Nanobody substitutions against a DUF2218 domain-containing protein

A phenylalanine within reach of two different nanobody loops marks the binding site on this target, a DUF2218 domain-containing protein from Pseudomonadota. Around it lies a helical surface of hydrophobic and basic side chains. All structures and binding effects described here come from computed models of the complex, not from measurement.

Target sequence: MLTSSARFETQNGSKYMQQLFRHFAHKIEVEVDAHHGRATLGPGPLKMEADASGLSVKVSAEDVRGIIEARYIVDKHLVVFAFRDGFSGFAWSLDETALA

Starting nanobody: QVQLVESGGGSVQAGGSLRLSCAASGQDFFIIKVGWFRQAPGKEREGVAALDVLEDSTYYADSVKGRFTVSLDNAKNTVYLQMNSLKPEDTALYYCAAKIVTYDDDGDVIEEYYWGQGTQVTVSA

Co-folded model of the target and the binder:
Amino acid sequence: MLTSSARFETQNGSKYMQQLFRHFAHKIEVEVDAHHGRATLGPGPLKMEADASGLSVKVSAEDVRGIIEARYIVDKHLVVFAFRDGFSGFAWSLDETALA
Amino acid sequence: QVQLVESGGGSVQAGGSLRLSCAASGQDFFIIKVGWFRQAPGKEREGVAALDVLEDSTYYADSVKGRFTVSLDNAKNTVYLQMNSLKPEDTALYYCAAKIVTYDDDGDVIEEYYWGQGTQVTVSA
Repeated sequence: MLTSSARFETQNGSKYMQQLFRHFAHKIEVEVDAHHGRATLGPGPLKMEADASGLSVKVSAEDVRGIIEARYIVDKHLVVFAFRDGFSGFAWSLDETALA
Repeated sequence: QVQLVESGGGSVQAGGSLRLSCAASGQDFFIIKVGWFRQAPGKEREGVAALDVLEDSTYYADSVKGRFTVSLDNAKNTVYLQMNSLKPEDTALYYCAAKIVTYDDDGDVIEEYYWGQGTQVTVSA
């Protein structure tokens, strides 16, 4: 699987993560608490971690198209939920965990 | 706060078309789901069409499938209902409703439903 990661600096990371996962819970199974969130999106696994300084995210998919789709799902929701902090999308990196 | 105002209602003969509009106004809000409802005299209000903006999906009641189309212009924050091949049984007061994200003083997201005042559609035989 390919993996892509990002981080957004905010004092509200836990609030945004929990709001996001609460929204997803209407459609899919999620696990979330104040510091961690996990779900399986259509393209693959989603993981988030929140601390006092921000919100980190990791998405995984079988191919690059799946990575693009997963990034879009996360970004389009957080643009709404993190609007007050000026969130305009993560600065995603494509991680080199390609070998399994 | 957010307000929804419908327009475009009126009278039309059976077989005709109308386009309803619902304009949302306010500060710092996002529309995440929109819908049209209608209520005829003596009947319960029923859902007609809906668009889930975040899921990019639509819903239509069986009675209007193939005749009505819901859409959203995000740039104008305006919801439309295109109604074609109108029938006398489509006569009703039409309301728009939207699930809208706003923010409280602590920066927490608030998801609430907002309703318009309604616009009358009358279809004569």

Residues are numbered sequentially along each chain, without an antibody numbering scheme. At the start, the nanobody's CDR1 and CDR3 meet the target's Val80 and Phe83, while CDR2 faces Lys27, Lys76 and His77. CDR3 also reaches Lys15, Gln19, Phe81 and Arg84. Every substitution is in the nanobody, and each trial is compared with the working design, the best so far.

1. What does Val109Pro do in CDR3? It comes out about level in the prediction. Proline rests against the target's Gln19 and Phe81 as valine does, so one compact nonpolar side chain seems to stand in for another. Valine stays.

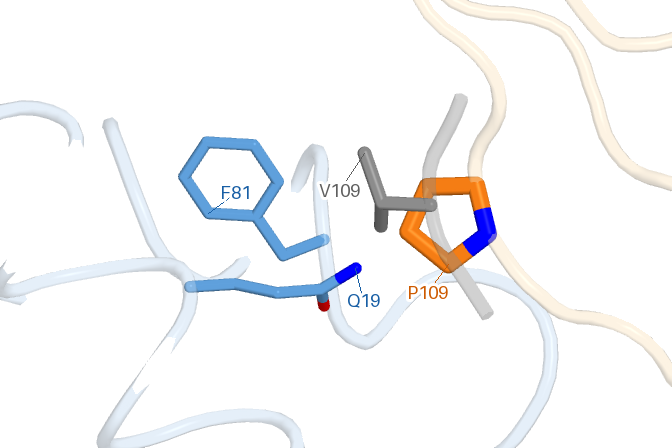
Val109Pro beside the target's Gln19 and Phe81, with the old side chain gray, the new one orange and target residues blue. Each close-up shows one of several predicted models, with close polar atoms joined by dashes; the text counts only contacts that most of the models share.

2. How does Gly107Asp in CDR3 fare? The calculation disfavors it. Glycine only grazes the target's Arg84, and the variant cannot be placed reliably. An acid near arginine looks attractive, but the loop may need glycine's backbone freedom.

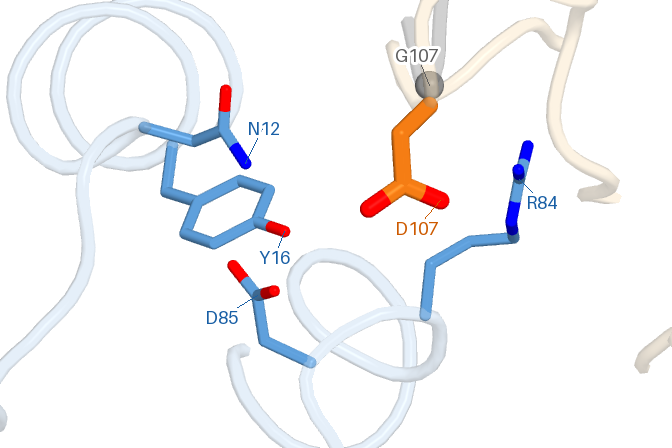
Gly107Asp laid onto the earlier pose, near the target's Asn12, Tyr16, Arg84 and Asp85.

3. What follows from Val109Thr? Predicted binding is essentially unchanged, and valine stays. Threonine keeps the contact with the target's Phe81 and loses the one with Gln19. It has nearly valine's shape, which suggests that a small side chain can be somewhat polar here.

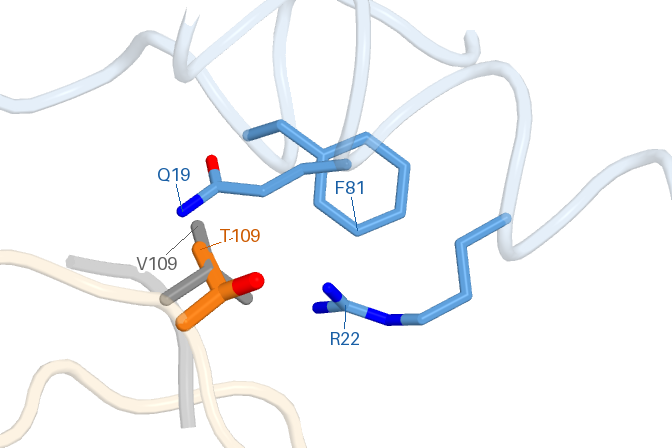
Val109Thr with the target's Gln19, Arg22 and Phe81.

4. What happens with Glu55Tyr in CDR2? The variant is expected to be a weaker binder. Glutamate lies along the target's Lys27 and forms a salt bridge with it. Neutral tyrosine cannot supply that pairing, a plausible cause, although the variant's placement is too uncertain to confirm it.

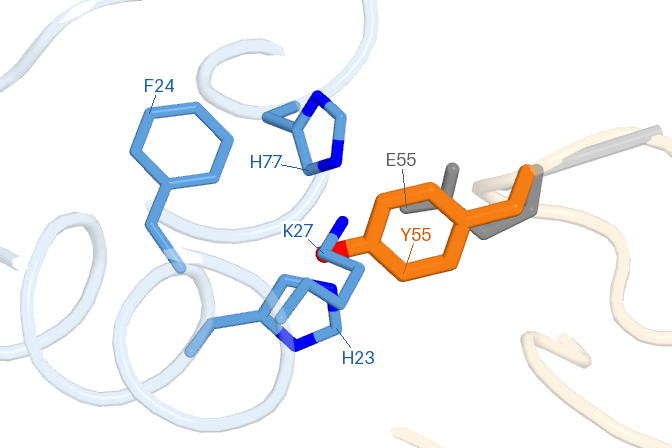
Glu55Tyr laid onto the earlier pose, near the target's His23, Phe24, Lys27 and His77.

5. How does Val109Arg compare? It comes out behind in the prediction, with no dependable binding geometry. Valine, proline and threonine are all compact and uncharged, so arginine may be too long for the space by the target's Gln19 and Phe81, or too positive for this basic surface.

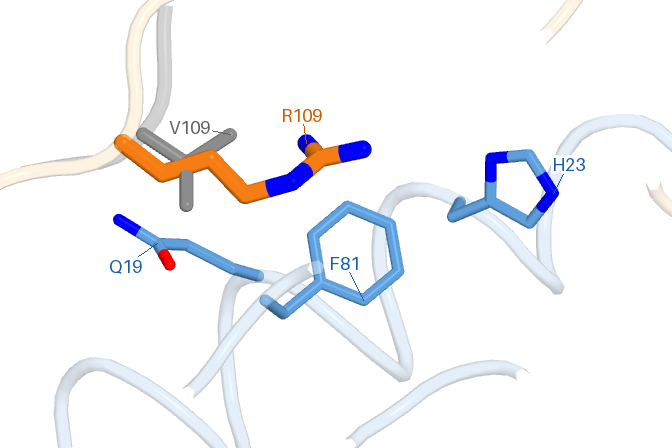
Val109Arg laid onto the earlier pose, near the target's Gln19, His23 and Phe81.

6. What do Tyr103Met, Asp104Glu and Asp108Tyr do together in CDR3? The combination is disfavored by the calculation. In the working design, Tyr103 lies against the target's Phe83 and Arg84 and hydrogen-bonds to the Val80 backbone. The backbone of Asp104 bonds to Arg84, and Asp108 forms a salt bridge with Lys15. The variant lacks both that aromatic ring and that charge, but its position is uncertain and no single substitution can be blamed.

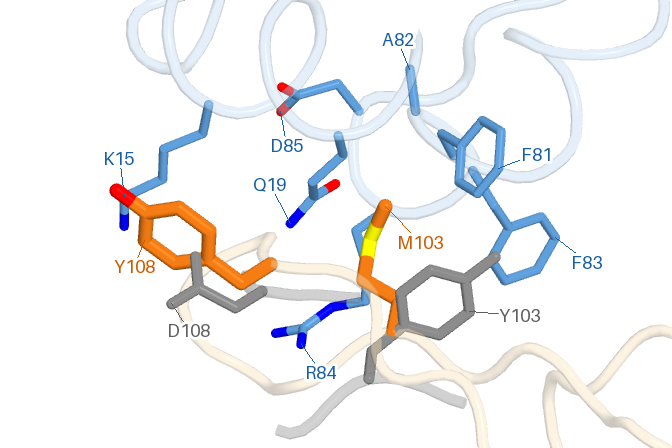
Tyr103Met and Asp108Tyr laid onto the earlier pose, near target residues including Lys15, Phe81, Phe83 and Arg84.

7. What is the effect of Tyr103Phe? The calculation shows no real preference, so tyrosine remains. The ring still meets the target's Phe83 and Arg84, while the hydrogen bond to the Val80 backbone goes with the hydroxyl. In this arrangement, that bond apparently adds little.

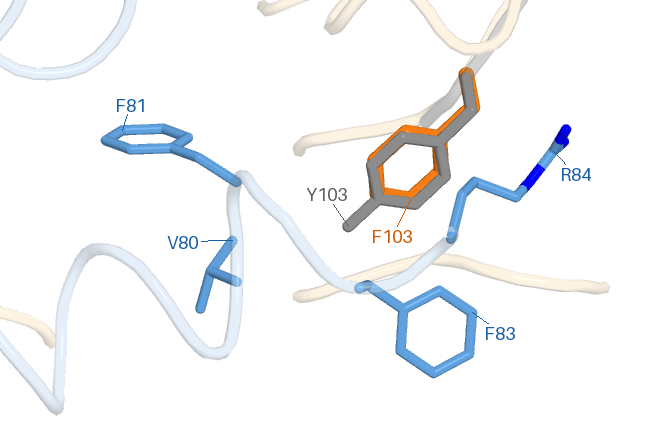
Tyr103Phe with the target's Val80, Phe81, Phe83 and Arg84.

8. What comes of combining Ile32Arg, Glu55Leu and Asp104Ile, one in each CDR? A weaker binder is expected, and no trustworthy complex emerges. Ile32 brushes the target's Val80, Glu55 pairs with Lys27, and Asp104 bonds to Arg84 through its backbone. Removing two acids and adding a base could be costly against a positive surface, though the effects cannot be separated.

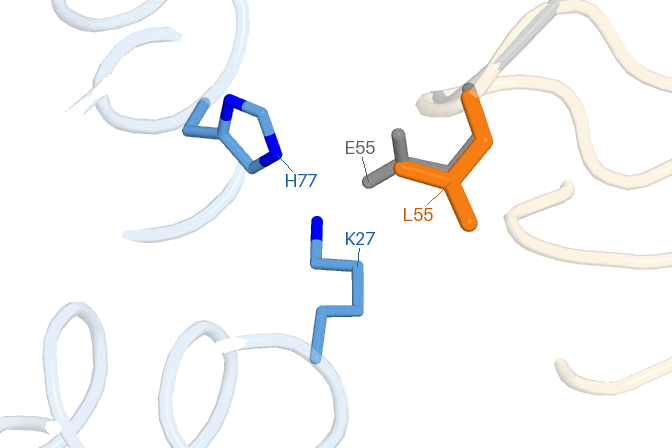
Glu55Leu laid onto the earlier pose, near the target's Lys27 and His77.

9. Where does Phe30Lys in CDR1 leave the design? It comes out far ahead in the prediction and becomes the working design. Phenylalanine touches the target's Val80 and Phe83, whereas lysine touches only Phe83. Elsewhere, the nanobody's Leu54 gains contact with Val80, its Val101 reaches Phe81, and its Tyr103 moves its hydrogen bond from the backbone of Val80 to that of Phe81. A slender, flexible side chain may let the loops settle more closely.

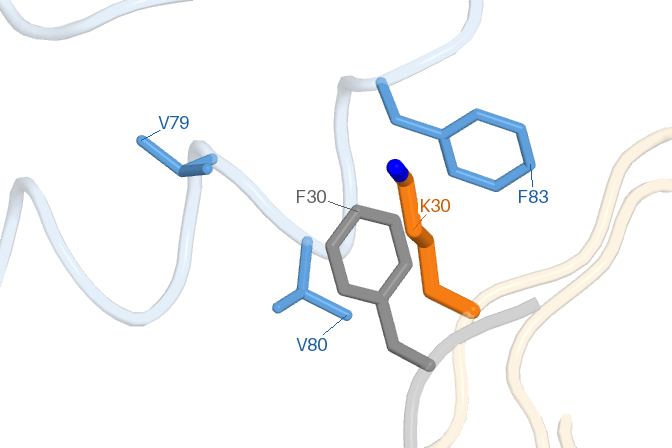
Phe30Lys with the target's Val79, Val80 and Phe83.

10. What does Asp56Glu change in CDR2? It is favored by the calculation and carried forward. In the working design, aspartate hydrogen-bonds to the target's Tyr72 but no longer makes its starting salt bridge with Lys76. Glutamate keeps the hydrogen bond, leans on Tyr72 and restores the bridge, probably because the extra methylene extends its reach.

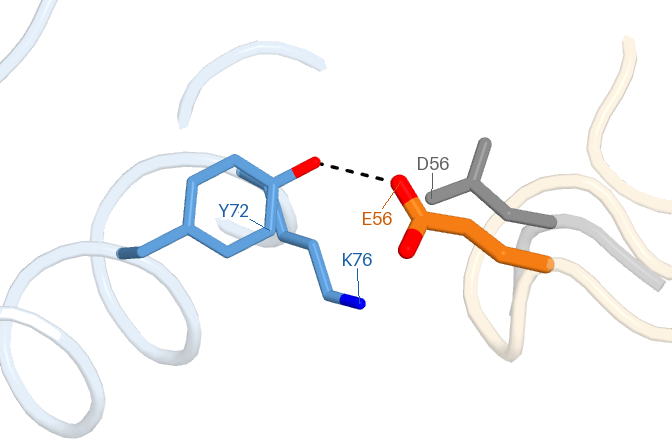
Asp56Glu with the target's Tyr72 and Lys76.

11. With Glu56 in place, how does Lys30Phe fare? It is expected to be a much weaker binder. Lysine now meets both Val80 and Phe83 of the target, and so does phenylalanine. The nanobody's Glu111 gains a hydrogen bond to His23, while its Asp106 loses a backbone bond to Lys15. This exchange hardly explains so large a drop, but the preference for lysine holds in both directions.

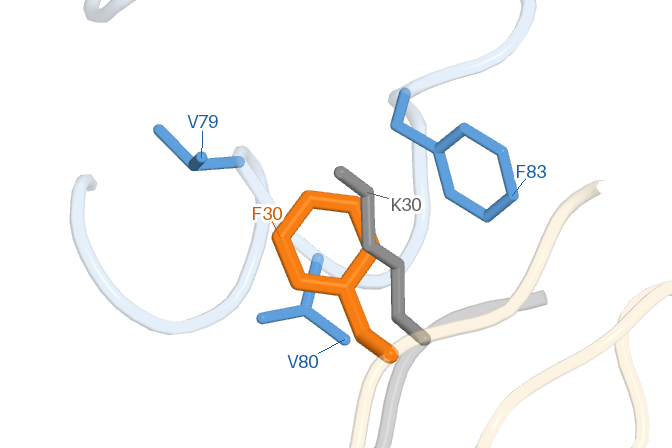
Lys30Phe with the target's Val79, Val80 and Phe83.

12. What does the calculation make of Val101Met in CDR3? It strongly disfavors the substitution. Both side chains contact the target's Val80 and Phe81, but the nanobody's Val109 loses touch with Tyr16. Methionine's length may push the loop out of a fit that suits short, branched valine.

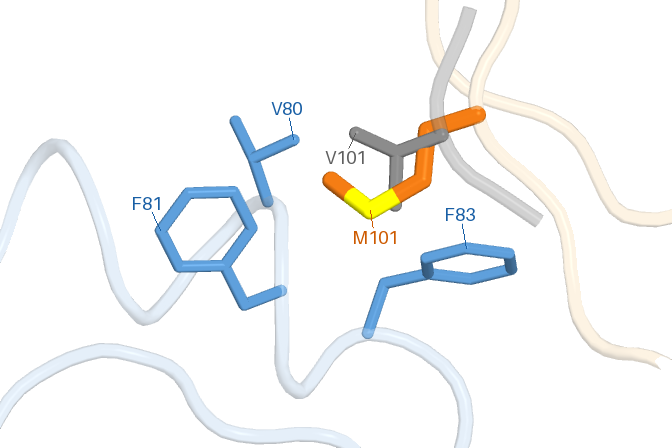
Val101Met with the target's Val80, Phe81 and Phe83.

13. How do Lys30Phe, Glu55Gln and Asp104Gln act together? They fall far behind in the prediction, leaving the binding geometry unresolved. Lys30 lies against the target's Val80 and Phe83, Glu55 pairs with Lys27, and Asp104 only skims Arg84. Lys30Phe causes a large drop alone, so this trial says little about either glutamine.

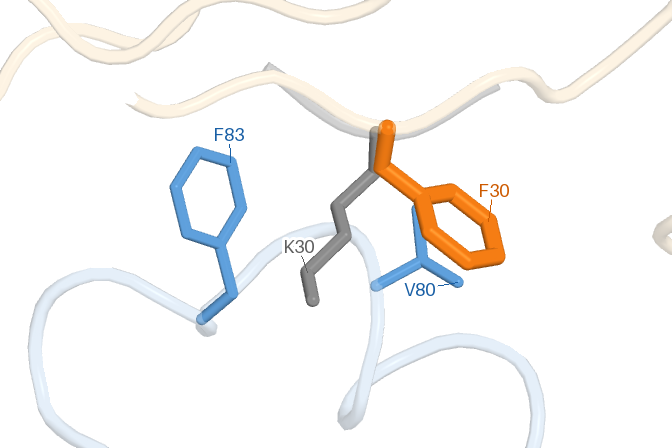
Lys30Phe laid onto the earlier pose, near the target's Val80 and Phe83.

14. What results from Glu111Gln in CDR3? The expectation is a weaker binder. Glutamate hydrogen-bonds to the target's Gln19, while glutamine makes only glancing contact with Gln19 and Phe81. Since their sizes are similar, the carboxylate's charge or greater strength as a hydrogen-bond acceptor probably matters.

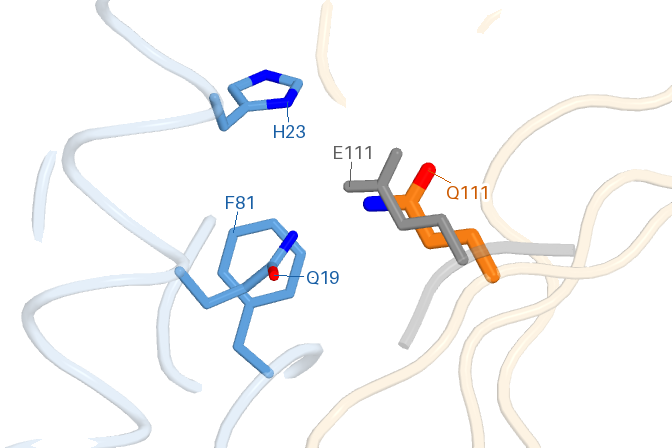
Glu111Gln with the target's Gln19, His23 and Phe81.

15. What does Glu56Lys do? It is heavily disfavored by the calculation, and the variant has no reliable placement. Glutamate engages the target's Tyr72 and pairs with Lys76. Reversing the charge would turn that attraction into repulsion, consistent with both acids outperforming lysine or supporting a defined complex here.

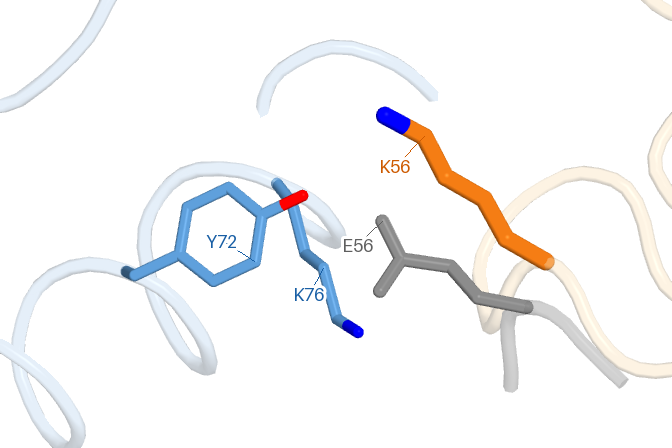
Glu56Lys laid onto the earlier pose, near the target's Tyr72 and Lys76.

16. How does Lys30Leu compare? It finishes well behind in the prediction, by a large margin. Leucine touches the target's Val80 and Phe83 just as lysine does, so the contacts offer no explanation. Since leucine and phenylalanine both trail lysine, avoiding a ring is not enough, and length, flexibility or a charged tip may be what counts.

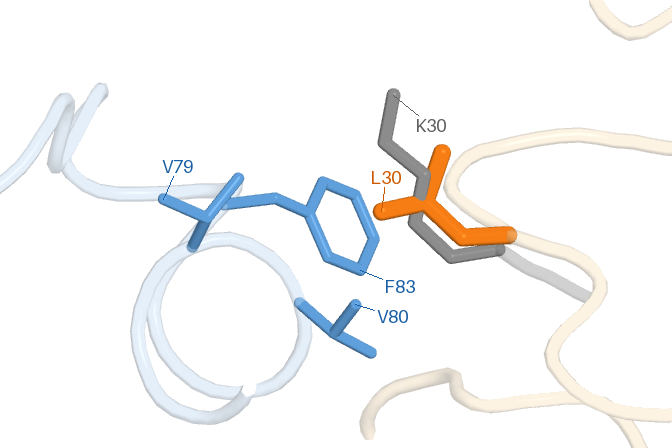
Lys30Leu with the target's Val79, Val80 and Phe83.

17. What is the effect of Asp106Tyr in CDR3? Expected binding stays about the same, and aspartate is retained. Either residue hydrogen-bonds to the target's Lys15 through its own backbone, which likely explains why such different side chains are tolerated.

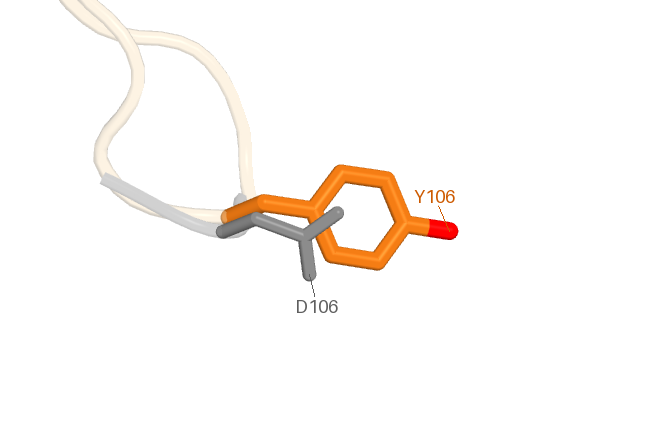
Asp106Tyr, with no target residue close enough to be drawn.

18. What do Lys30Arg, Asp108Asn and Val109Pro do together? The variant is expected to be a stronger binder, and all three enter the working design. Arginine keeps lysine's contacts with the target's Val80 and Phe83. Asn108 stays against Lys15 without the salt bridge, and Pro109 adds Lys15 to valine's contacts with Tyr16 and Gln19. The nanobody's Glu111 gains a hydrogen bond to His23 and contact with His23 and Phe81, while its Glu56 loses the bridge to Lys76. A closer CDR3 fit may outweigh the lost charge pairs, but no one substitution can take the credit.

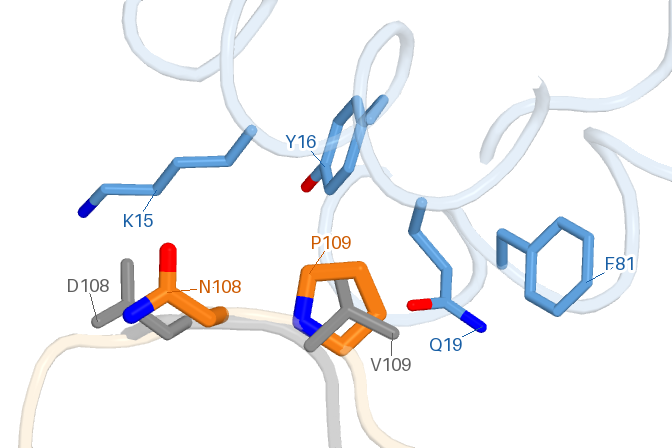
Val109Pro and Asp108Asn with the target's Lys15, Tyr16, Gln19 and Phe81.

19. What follows from Tyr103Phe, Asp106Glu and Asn108Glu together? The calculation disfavors them sharply. Positions 106 and 108 keep their contacts with the target's Lys15, and Glu108 forms no salt bridge. Tyr103 now touches Tyr16, Phe83 and Arg84 and hydrogen-bonds to the backbone of Phe81, Phe83 and Arg84. Phenylalanine retains only the contacts with Phe83 and Arg84. The hydroxyl may matter more than it did in trial 7, though the accompanying substitutions leave this unproven.

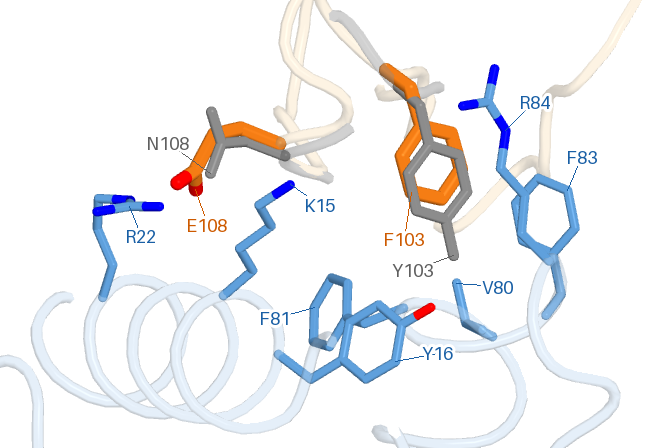
Tyr103Phe and Asn108Glu with target residues including Lys15, Tyr16, Phe81, Phe83 and Arg84.

The best design overall comes from trial 18 and differs from the start by Phe30Arg, Asp56Glu, Asp108Asn and Val109Pro. It comes out far ahead of the start in the prediction, with a confidently modelled interface.

Final nanobody: QVQLVESGGGSVQAGGSLRLSCAASGQDFRIIKVGWFRQAPGKEREGVAALDVLEESTYYADSVKGRFTVSLDNAKNTVYLQMNSLKPEDTALYYCAAKIVTYDDDGNPIEEYYWGQGTQVTVSA

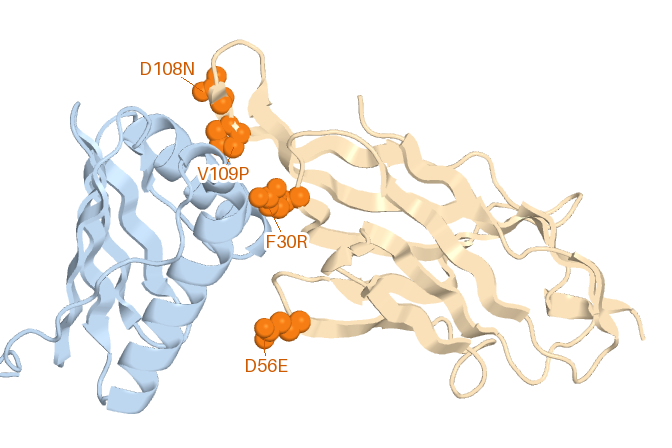
The whole final complex, with the target pale blue, the nanobody pale orange and side chains that differ from the start as orange spheres.

Against the target's Val80, Phe81 and Phe83, the predictions favor a long, flexible, basic side chain at nanobody position 30 and a compact valine at 101. Position 103 suits an aromatic ring, with tyrosine the safer choice because it also bonds to the target's backbone. Around this center they favor glutamates: at 55 for the target's Lys27, at 56 for Tyr72 and nearby Lys76, and at 111 for Gln19 and His23. Beside the target's Lys15, Tyr16 and Gln19, position 109 suits a small, uncharged residue, position 108 can do without a charge, and position 106 appears to work through its backbone.

The predictions argue against phenylalanine or leucine at nanobody position 30, methionine at 101, lysine at 56, arginine at 109, aspartate in place of Gly107, and removal of the acid at 55 or 111.